Target, alpha-ribazole phosphatase from Flammeovirgaceae: MEIYLIRHTTPDIPEGVCYGQTDVGVKDSFNQEVKRLQEVLPTTFNRIYHSPLQRCRLLAEAFDGQDVVVDERLKEWNFGAWEMQPWNSIPKELLTPFMEDFVNLSPPNGESFLLFHDRVNTFLEQLPYQEDTKVGIFTHGGVIRSMLCNIMEVPLHKAFHWHIDFGHYCKLQYVNMDRINLTCFNG

Starting binder: HDDDGGSSSDRRRRRAQEIENRFISLLMNAMQDGREALQKLIRYLREVLDVSPDADDREVLARLVRENREALLIFLGGSREIRDIVDRY

Backbone model:
Amino acid sequence: MEIYLIRHTTPDIPEGVCYGQTDVGVKDSFNQEVKRLQEVLPTTFNRIYHSPLQRCRLLAEAFDGQDVVVDERLKEWNFGAWEMQPWNSIPKELLTPFMEDFVNLSPPNGESFLLFHDRVNTFLEQLPYQEDTKVGIFTHGGVIRSMLCNIMEVPLHKAFHWHIDFGHYCKLQYVNMDRINLTCFNG
Amino acid sequence: HDDDGGSSSDRRRRRAQEIENRFISLLMNAMQDGREALQKLIRYLREVLDVSPDADDREVLARLVRENREALLIFLGGSREIRDIVDRY
């Protein structure tokens, strides 16, 4: 089974603003970013999963899937009260401890990375295996980091050792958690 | 005195806040957005720390790098440029 983990295209949000699960749109470069992905991804997937957020949904809709599943567990990390605030407007008495222990600390009314990781990887654990299929998962940067930490047995405090760009993807050859290859990163 | 001292002290405080605001914005963008955002952060750090003639600006940013050493390494520690800057201060 081939799994494609695809990060949404560039969001329409001012530089330096936290957005998390806020349902922001996409920039005018969307069509160009989709065209690039269509040149490197399968034209047809046996199954598509996508986040309900429009930046993922719009991208997923540009691809053909025999079966399409929307899953709430694929939403980005919930930054709660910090969403739609400039990062530099958040009191450093809150932001600094969070940056140093994002695994266990959460934004007000948001998620710690641990809680975020738990919901994301419950989805991954329940993903059906089917021989000779192609699965597209259209999601967010945080979700992909979280999945790779589980798949590669990387400690959660190292989740930012992977940097995937907007409108890029990772490819996995998957049989089970003990028989898996990362064959493309930031493609 | 009060006008000059207060105005000069106020300008230094506002500039220090502007530097901190810019640094935090660039740091969080580098964490959130990827390679291009990381290069913007590195360029800013070098422009102020290595090139700027303003000693007050350099001291403010050097302090911010020291105070945020852990966060810089957690999010961006794979970058040699980030490690080199952090190790300097």
């Amino acid at each position: 089974m081939e799994i494609y983990l695809i990060r949404h295209t560039t969001p329409d949000i001012p530089e330096g603003v936290c957005y998390g699960q806020t349902d922001v749109g996409v920039k005018d470069s969307f069509n160009q970013e989709v065209k690039r992905l269509q040149e490197v991804l399968p034209t047809t997937f046996n199954r598509i999963y996508h986040s309900p957020l429009q930046r993922c949904r719009l991208l997923a809709e540009a691809f053909d899937g025999q079966d399409v599943v929307v899953d709430e567990r694929l939403k980005e990390w919930n930054f709660g009260a910090w969403e739609m605030q400039p990062w530099n407007s958040i009191p450093k008495e809150l932001l600094t401890p969070f940056m140093e222990d994002f695994v266990n600390l959460s934004p007000p009314n948001g998620e710690s990375f641990l809680l975020f990781h738990d919901r994301v990887n419950t989805f991954l654990e329940q993903l059906p295996y089917q021989e000779d299929t192609k699965v597209g998962i259209f999601t967010h940067g945080g979700v992909i980091r979280s999945m790779l930490c589980n798949i590669m047995e990387v400690p959660l405090h190292k989740a930012f050792h992977w940097h995937i760009d907007f409108g890029h993807y990772c490819k996995l050859q998957y049989v089970n958690m003990d028989r898996i290859n990362l064959t493309c990163f930031n493609g | 005195h009060d006008d000059d001292g207060g105005s000069s002290s106020d300008r230094r405080r506002r500039r220090a806040q502007e530097i901190e605001n810019r640094f935090i914005s660039l740091l969080m963008n580098a964490m959130q957005d990827g390679r291009e955002a990381l290069q913007k952060l590195i360029r800013y750090l070098r422009e102020v720390l290595d090139v700027s003639p303003d000693a007050d600006d350099r001291e403010v940013l050097a302090r911010l790098v020291r105070e945020n050493r852990e966060a810089l390494l957690i999010f961006l520690g794979g970058s040699r440029e980030i490690r080199d800057i952090v190790d300097r201060y």

All structures and binding effects here are model predictions, not experimental findings.

## Variant 1: L27Y

The binder was modified through L27Y, and its predicted affinity fell. In helix 1, L27 had only grazed the target's M99, while tyrosine lay against it. In helix 3, binder I74 gained a backbone hydrogen bond to target H161 but lost target F102, and binder A71 lost M99. The larger ring may have crowded that helix, so the starting design was kept.

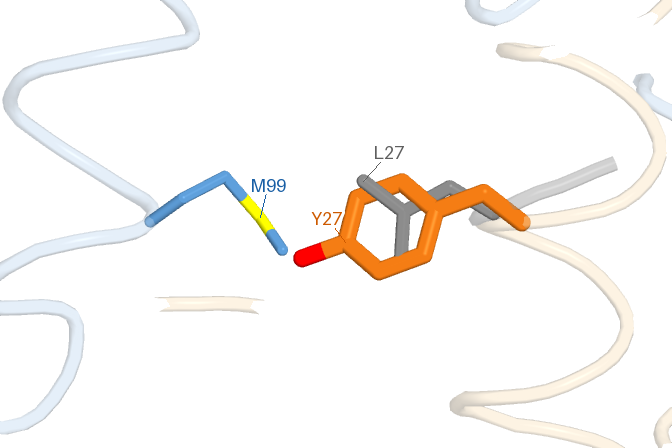
L27Y beside target M99, with the old side chain gray, the new one orange and target residues blue. Here and below, any dashes link polar atoms that lie close in one sampled model; a bond that most other predictions lack is treated as absent in the text.

## Variant 2: D33R

Under D33R, interaction with the target was predicted to be favoured. This helix 1 position kept its contact with target F166 and added a backbone hydrogen bond to target R7, while binder Q32 gained a hydrogen bond to target W87. Arginine's reach and positive charge may suit the nearby target loop, which carries E15. This became the best design so far.

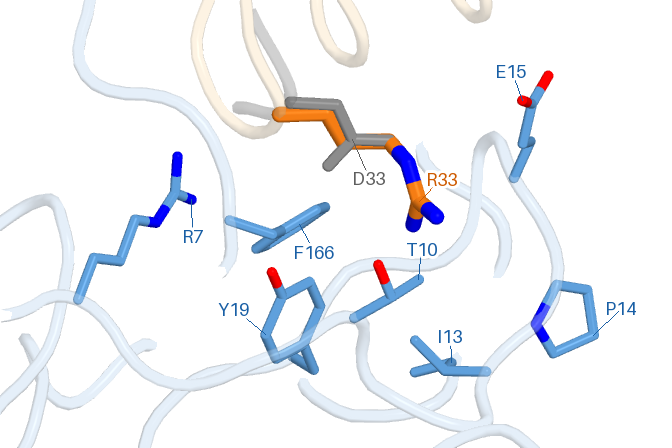
D33R among target R7, I13, E15, Y19 and F166.

## Variant 3: Q32R

Following Q32R, the complex showed severely impaired binding in the prediction. Q32, in helix 1, had rested against target Y19 and hydrogen bonded to its backbone and to target W87, with its own backbone bonded to target R7. The arginine variant could not be placed reliably, so its contacts are unknown. A long cation was probably unwelcome so near R7, and the edit was dropped.

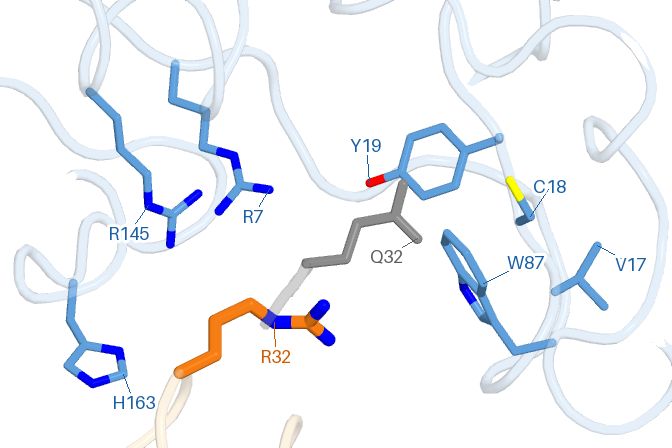
Q32R laid onto the earlier design's pose, near target R7, Y19, W87 and R145.

## Variant 4: Q32K

With Q32K, predicted affinity fell sharply, and again no trustworthy binding arrangement emerged. Lysine is slimmer than arginine but shares its charge, and neither side chain can accept a hydrogen bond as glutamine's amide does. The site between target R7, Y19 and W87 seemed intolerant of positive charge, so Q32 stayed.

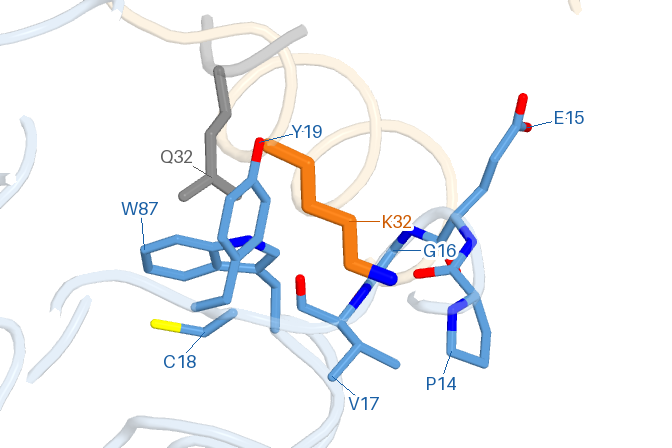
Q32K laid onto the earlier design's pose, near target V17, C18, Y19 and W87.

## Variant 5: K40D

Under K40D, modelled binding was essentially unaffected. K40, in helix 2, had formed a salt bridge with target E15, and aspartate put a like charge there instead. Binder R35 also settled against target D165. The salt bridge apparently contributed little, as is common where water screens the charges. The edit was not carried forward.

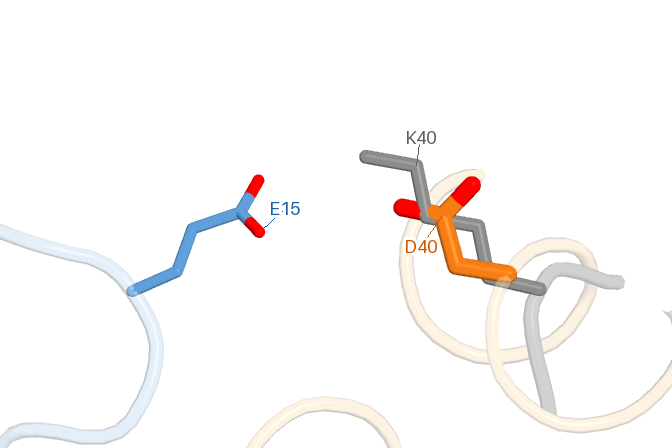
K40D beside target E15.

## Variant 6: R33W

Following R33W, predicted binding was impaired. Tryptophan kept the contact with target F166 and spread across target P11, I13 and E15, but the backbone hydrogen bond to target R7 disappeared. Covering more of the loop apparently could not replace a flexible, charged side chain, and R33 was retained.

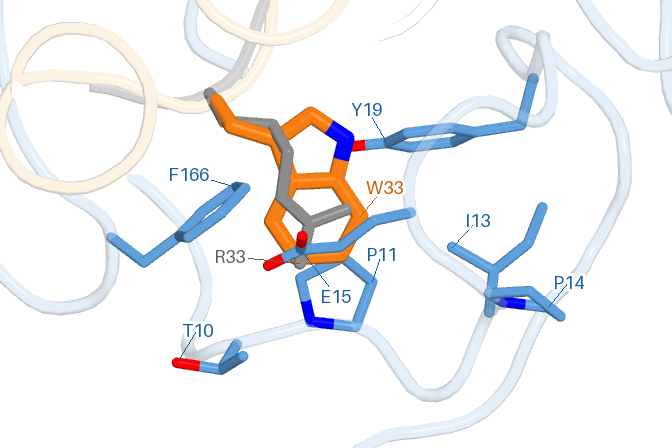
R33W among target P11, I13, E15 and F166.

## Variant 7: E20Y

The edit E20Y raised the binder's predicted affinity. E20, in helix 1, had made a salt bridge with target K92, whereas tyrosine only brushed target N88, I90 and K92. Elsewhere, binder R35 settled against target D165. These contacts do not readily explain the gain, though a ring can lie along lysine's hydrocarbon stem. The variant, now carrying D33R and E20Y, became the best design so far.

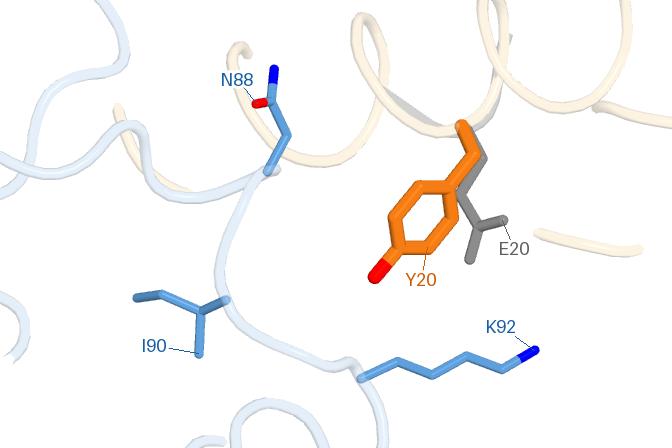
E20Y near target N88, I90 and K92.

## Variant 8: M28F

Under M28F, interaction was predicted to be strongly disfavoured. M28, in helix 1, had nestled against target W87 and M99, and phenylalanine reached target L95 as well. Binder N29 and M31 gained hydrogen bonds to target E15 and R145, respectively, but M31 lost target W87 and binder Q32 lost target Y19. The rigid ring probably displaced its neighbours where methionine could bend to fit. M28 was kept.

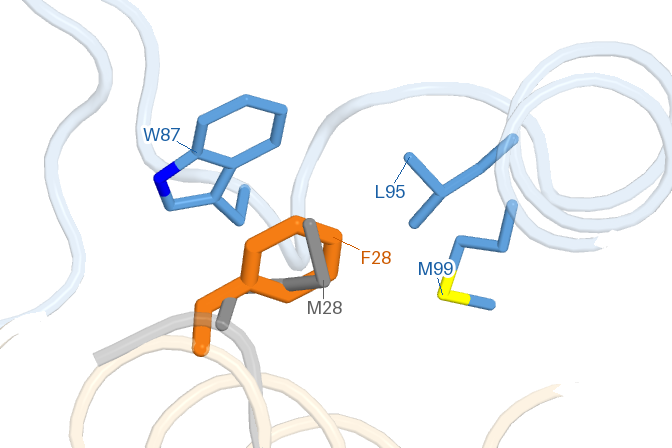
M28F against target W87, L95 and M99.

## Variant 9: S25N

Following S25N, the complex showed weaker predicted binding. S25, in helix 1, had sat just within reach of target G16 and N88. Asparagine pressed against G16 without gaining a hydrogen bond, and partly burying an unpaired amide may have cost more than the contact returned. Serine stayed.

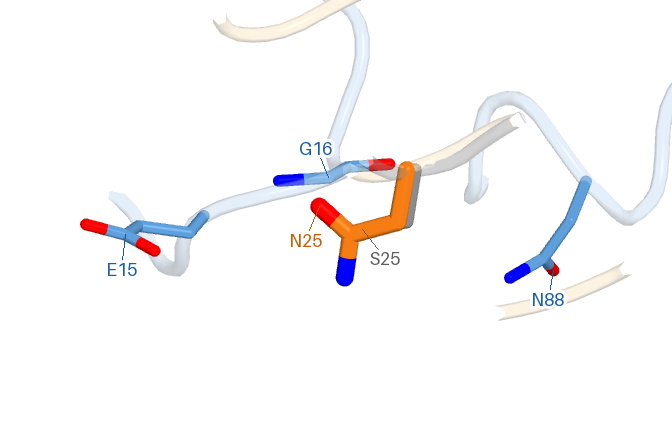
S25N near target E15, G16 and N88.

## Variant 10: R33V and F75I

The binder was modified through R33V and F75I together, and its predicted affinity dropped steeply. Valine kept the contacts with target R7 and F166. In helix 3, F75 had lain against target M99, F102 and F160, whereas isoleucine scarcely reached F160. Binder Q32 also lost its hydrogen bond to the target's Y19 backbone. Emptying that hydrophobic patch could have hurt, but this variant could not separate the edits. Neither was kept.

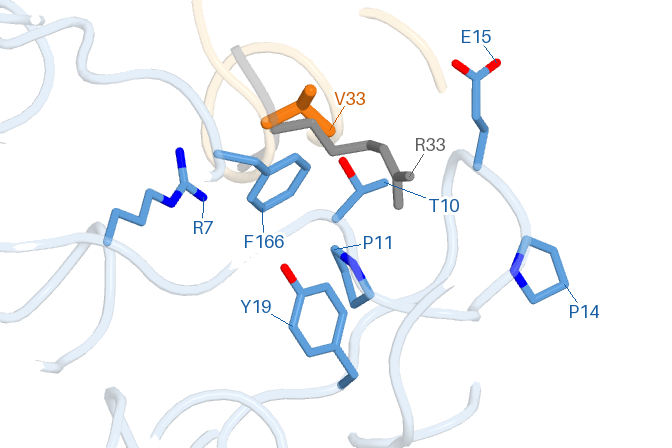
The R33V edit of this pair, among target R7, P11, E15, Y19 and F166.

## Variant 11: R33V

Under R33V alone, interaction was predicted to be heavily disfavoured. Valine again preserved the contacts with target R7 and F166, so those could not by themselves account for arginine's advantage. Binder R35 lost its backbone hydrogen bond and packing with target D165. A short, branched residue with poor helix propensity may have disturbed the junction of helices 1 and 2. R33V was thus enough for a large loss, leaving the effect of F75I unknown, and R33 stayed.

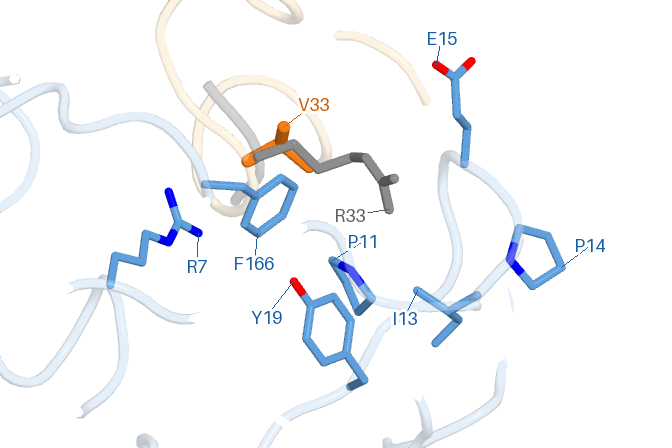
R33V among target R7, I13, E15, Y19 and F166.

## Variant 12: L76T

Following L76T, predicted binding was about the same. L76, in helix 3, had skimmed target H163, and threonine skimmed both H163 and target F160. Small shifts elsewhere brought binder I24 against target L95 and took binder E70 away from target E100. Position 76 seemed peripheral enough to tolerate a smaller, polar residue, but the edit was not adopted.

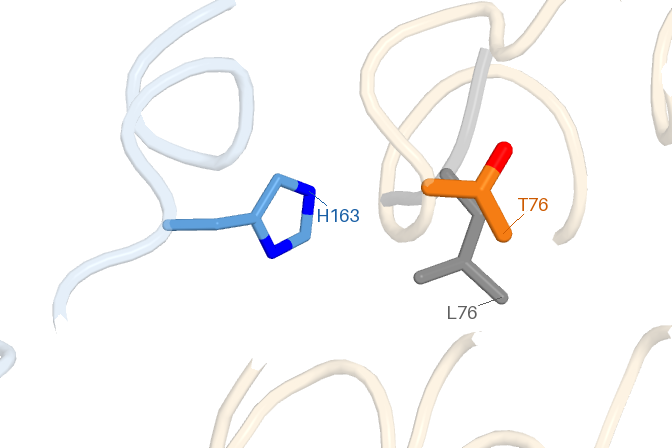
L76T near target H163.

## Variant 13: N29D and E70R

With N29D and E70R together, the binder's predicted affinity rose. In helix 1, D29 kept asparagine's contact with target E15 and its hydrogen bond to the target's G16 backbone, though it added a like charge near E15. In helix 3, R70 still lay against target E100, without glutamate's charge repulsion. That relief is a plausible reason for the gain, but neither edit was tested alone. Both were carried into the new best design so far.

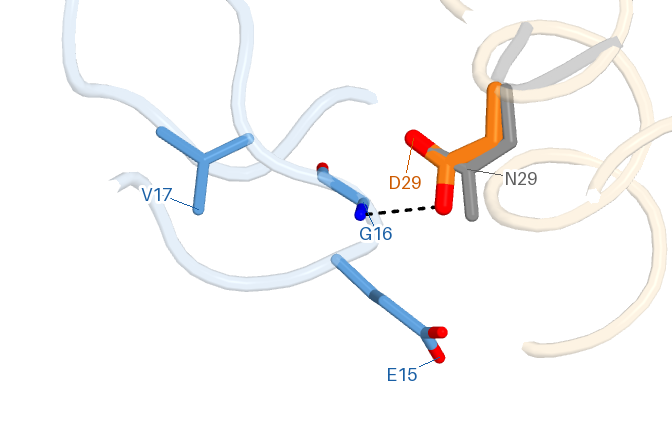
The N29D edit of this pair, beside target E15, G16 and V17.

## Variant 14: E67D

Under E67D, interaction was predicted to be more or less unaffected. Both acids at this helix 3 position made only glancing contact with target E100. Shortening a side chain so far out on the rim, with its charge intact, presumably changed little. E67 remained.

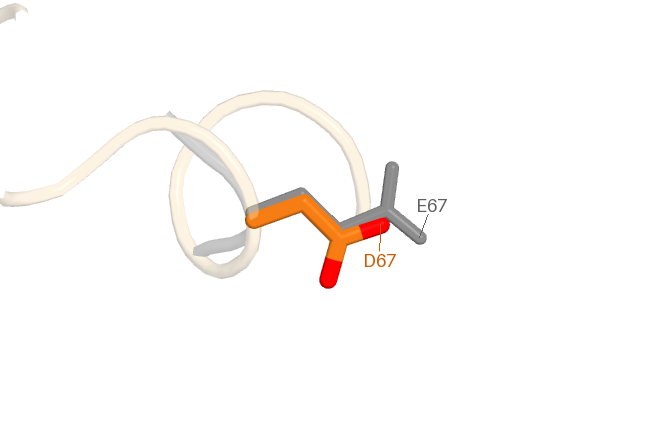
E67D, with no target residue close enough to be drawn.

## Variant 15: R33E

Following R33E, the complex showed impaired binding in the model. In the best design so far, R33 hydrogen bonded to the backbone of target I13, besides its contacts with target R7 and F166. Glutamate kept only F166, while binder M31 lost target W87 and binder Q32 lost target Y19. An acid cannot donate a hydrogen bond to a backbone carbonyl, which may help explain why arginine also outperformed aspartate. The edit was dropped.

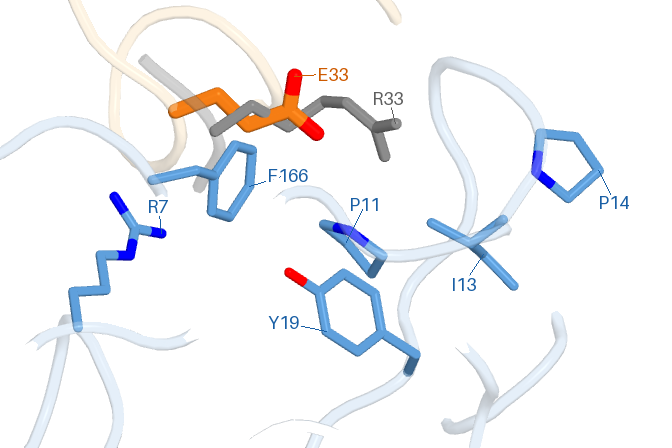
R33E among target R7, I13, Y19 and F166.

## Variant 16: D29E and F75Y

The binder was modified through D29E and F75Y, and its computed affinity fell a long way. E29 kept aspartate's contacts and leaned further onto target G16. Y75 kept the contacts with target M99, F102 and F160 and added a hydrogen bond to the M99 backbone. However, binder M31 lost target W87 and binder Q32 lost target Y19. Either enlarged side chain might have shifted helix 1, so the loss could not be assigned. Neither edit was kept.

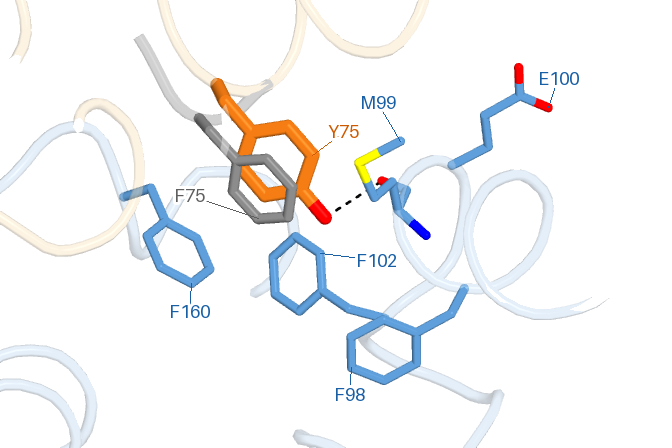
The F75Y edit of this pair, among target F98, M99, F102 and F160.

## Variant 17: Q32E

Under Q32E, interaction was predicted to be disfavoured. Glutamate formed a salt bridge with target R7, hydrogen bonded to target Y19 and reached target F166, but gave up glutamine's bonds to the Y19 backbone and target W87. Binder R33 and R35 lost their backbone hydrogen bonds to target R7 and D165, respectively. The acid did less harm than either base, yet the site seemed to prefer a neutral amide that both donates and accepts. Q32 stayed.

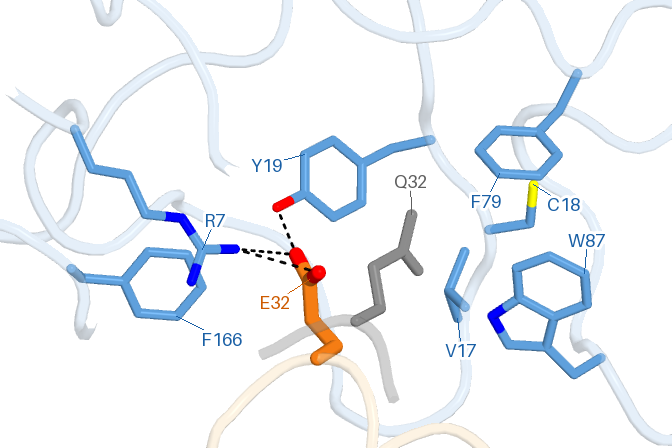
Q32E among target R7, Y19, W87 and F166.

## Variant 18: I24A

Following I24A, predicted binding was greatly impaired. I24, in helix 1, had fitted against target W87, N88 and L95, while alanine reached only N88. Binder L27 and M28 picked up contacts with target M99 and L95, respectively, but binder Q32 lost its hydrogen bond to W87. Trimming the side chain probably left a hydrophobic gap that its neighbours could not fill, and I24 was retained.

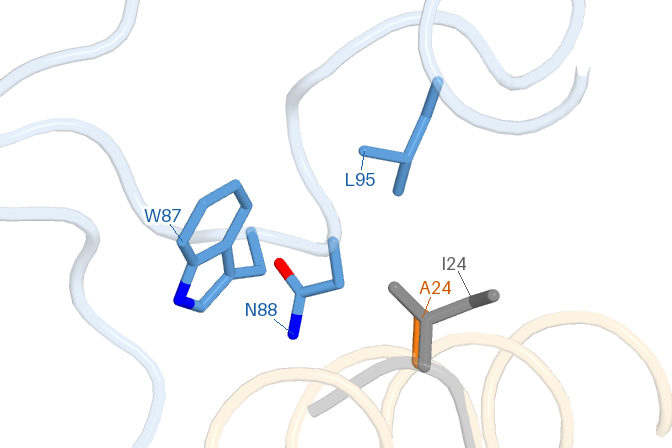
I24A beside target W87, N88 and L95.

## The resulting design

The best design overall was variant 13, carrying E20Y, N29D, D33R and E70R. It was predicted to bind far better than the starting design, with a confidently modelled interface in which binder Y20 rested against target K92.

Final binder: HDDDGGSSSDRRRRRAQEIYNRFISLLMDAMQRGREALQKLIRYLREVLDVSPDADDREVLARLVRENRRALLIFLGGSREIRDIVDRY

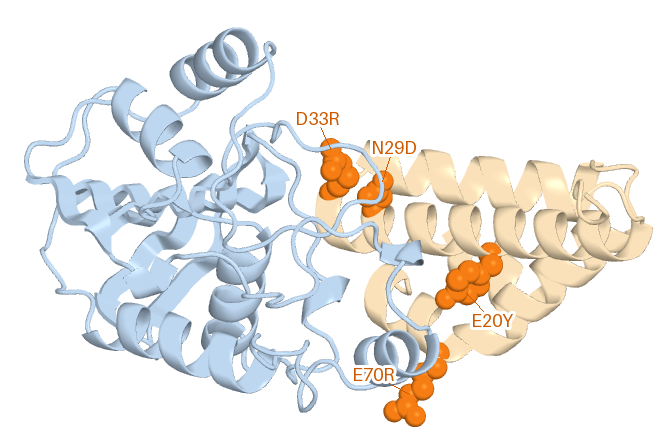
The whole final complex, with the target pale blue, the binder pale orange and side chains that differ from the start as orange spheres.

## What this target wants

The predictions favoured a closely fitted hydrophobic core, with binder I24, M28 and M31 around target W87. Position 24 needed more bulk than alanine, and position 28 did better with flexible methionine than with phenylalanine. Binder A71, I74 and F75 covered the patch formed by target M99, F102 and F160. Phenylalanine is the cautious choice at 75, although its replacements were only tested alongside other edits.

Beside that core, the predictions favoured neutral glutamine at binder position 32, bonding to target R7, Y19 and W87, and long, positively charged arginine at 33. At the edges they favoured tyrosine at 20 and the pairing of D29 with R70, while binder positions 40, 67 and 76 tolerated the edits tried.

The changes to avoid, by these predictions, were charge at 32 (especially positive), valine, tryptophan or an acid at 33, and the larger residues tried at 25, 27 and 28. An added contact or salt bridge was a poor guide by itself, since several variants gained one, loosened the hold of binder M31 and Q32, and had lower predicted affinity.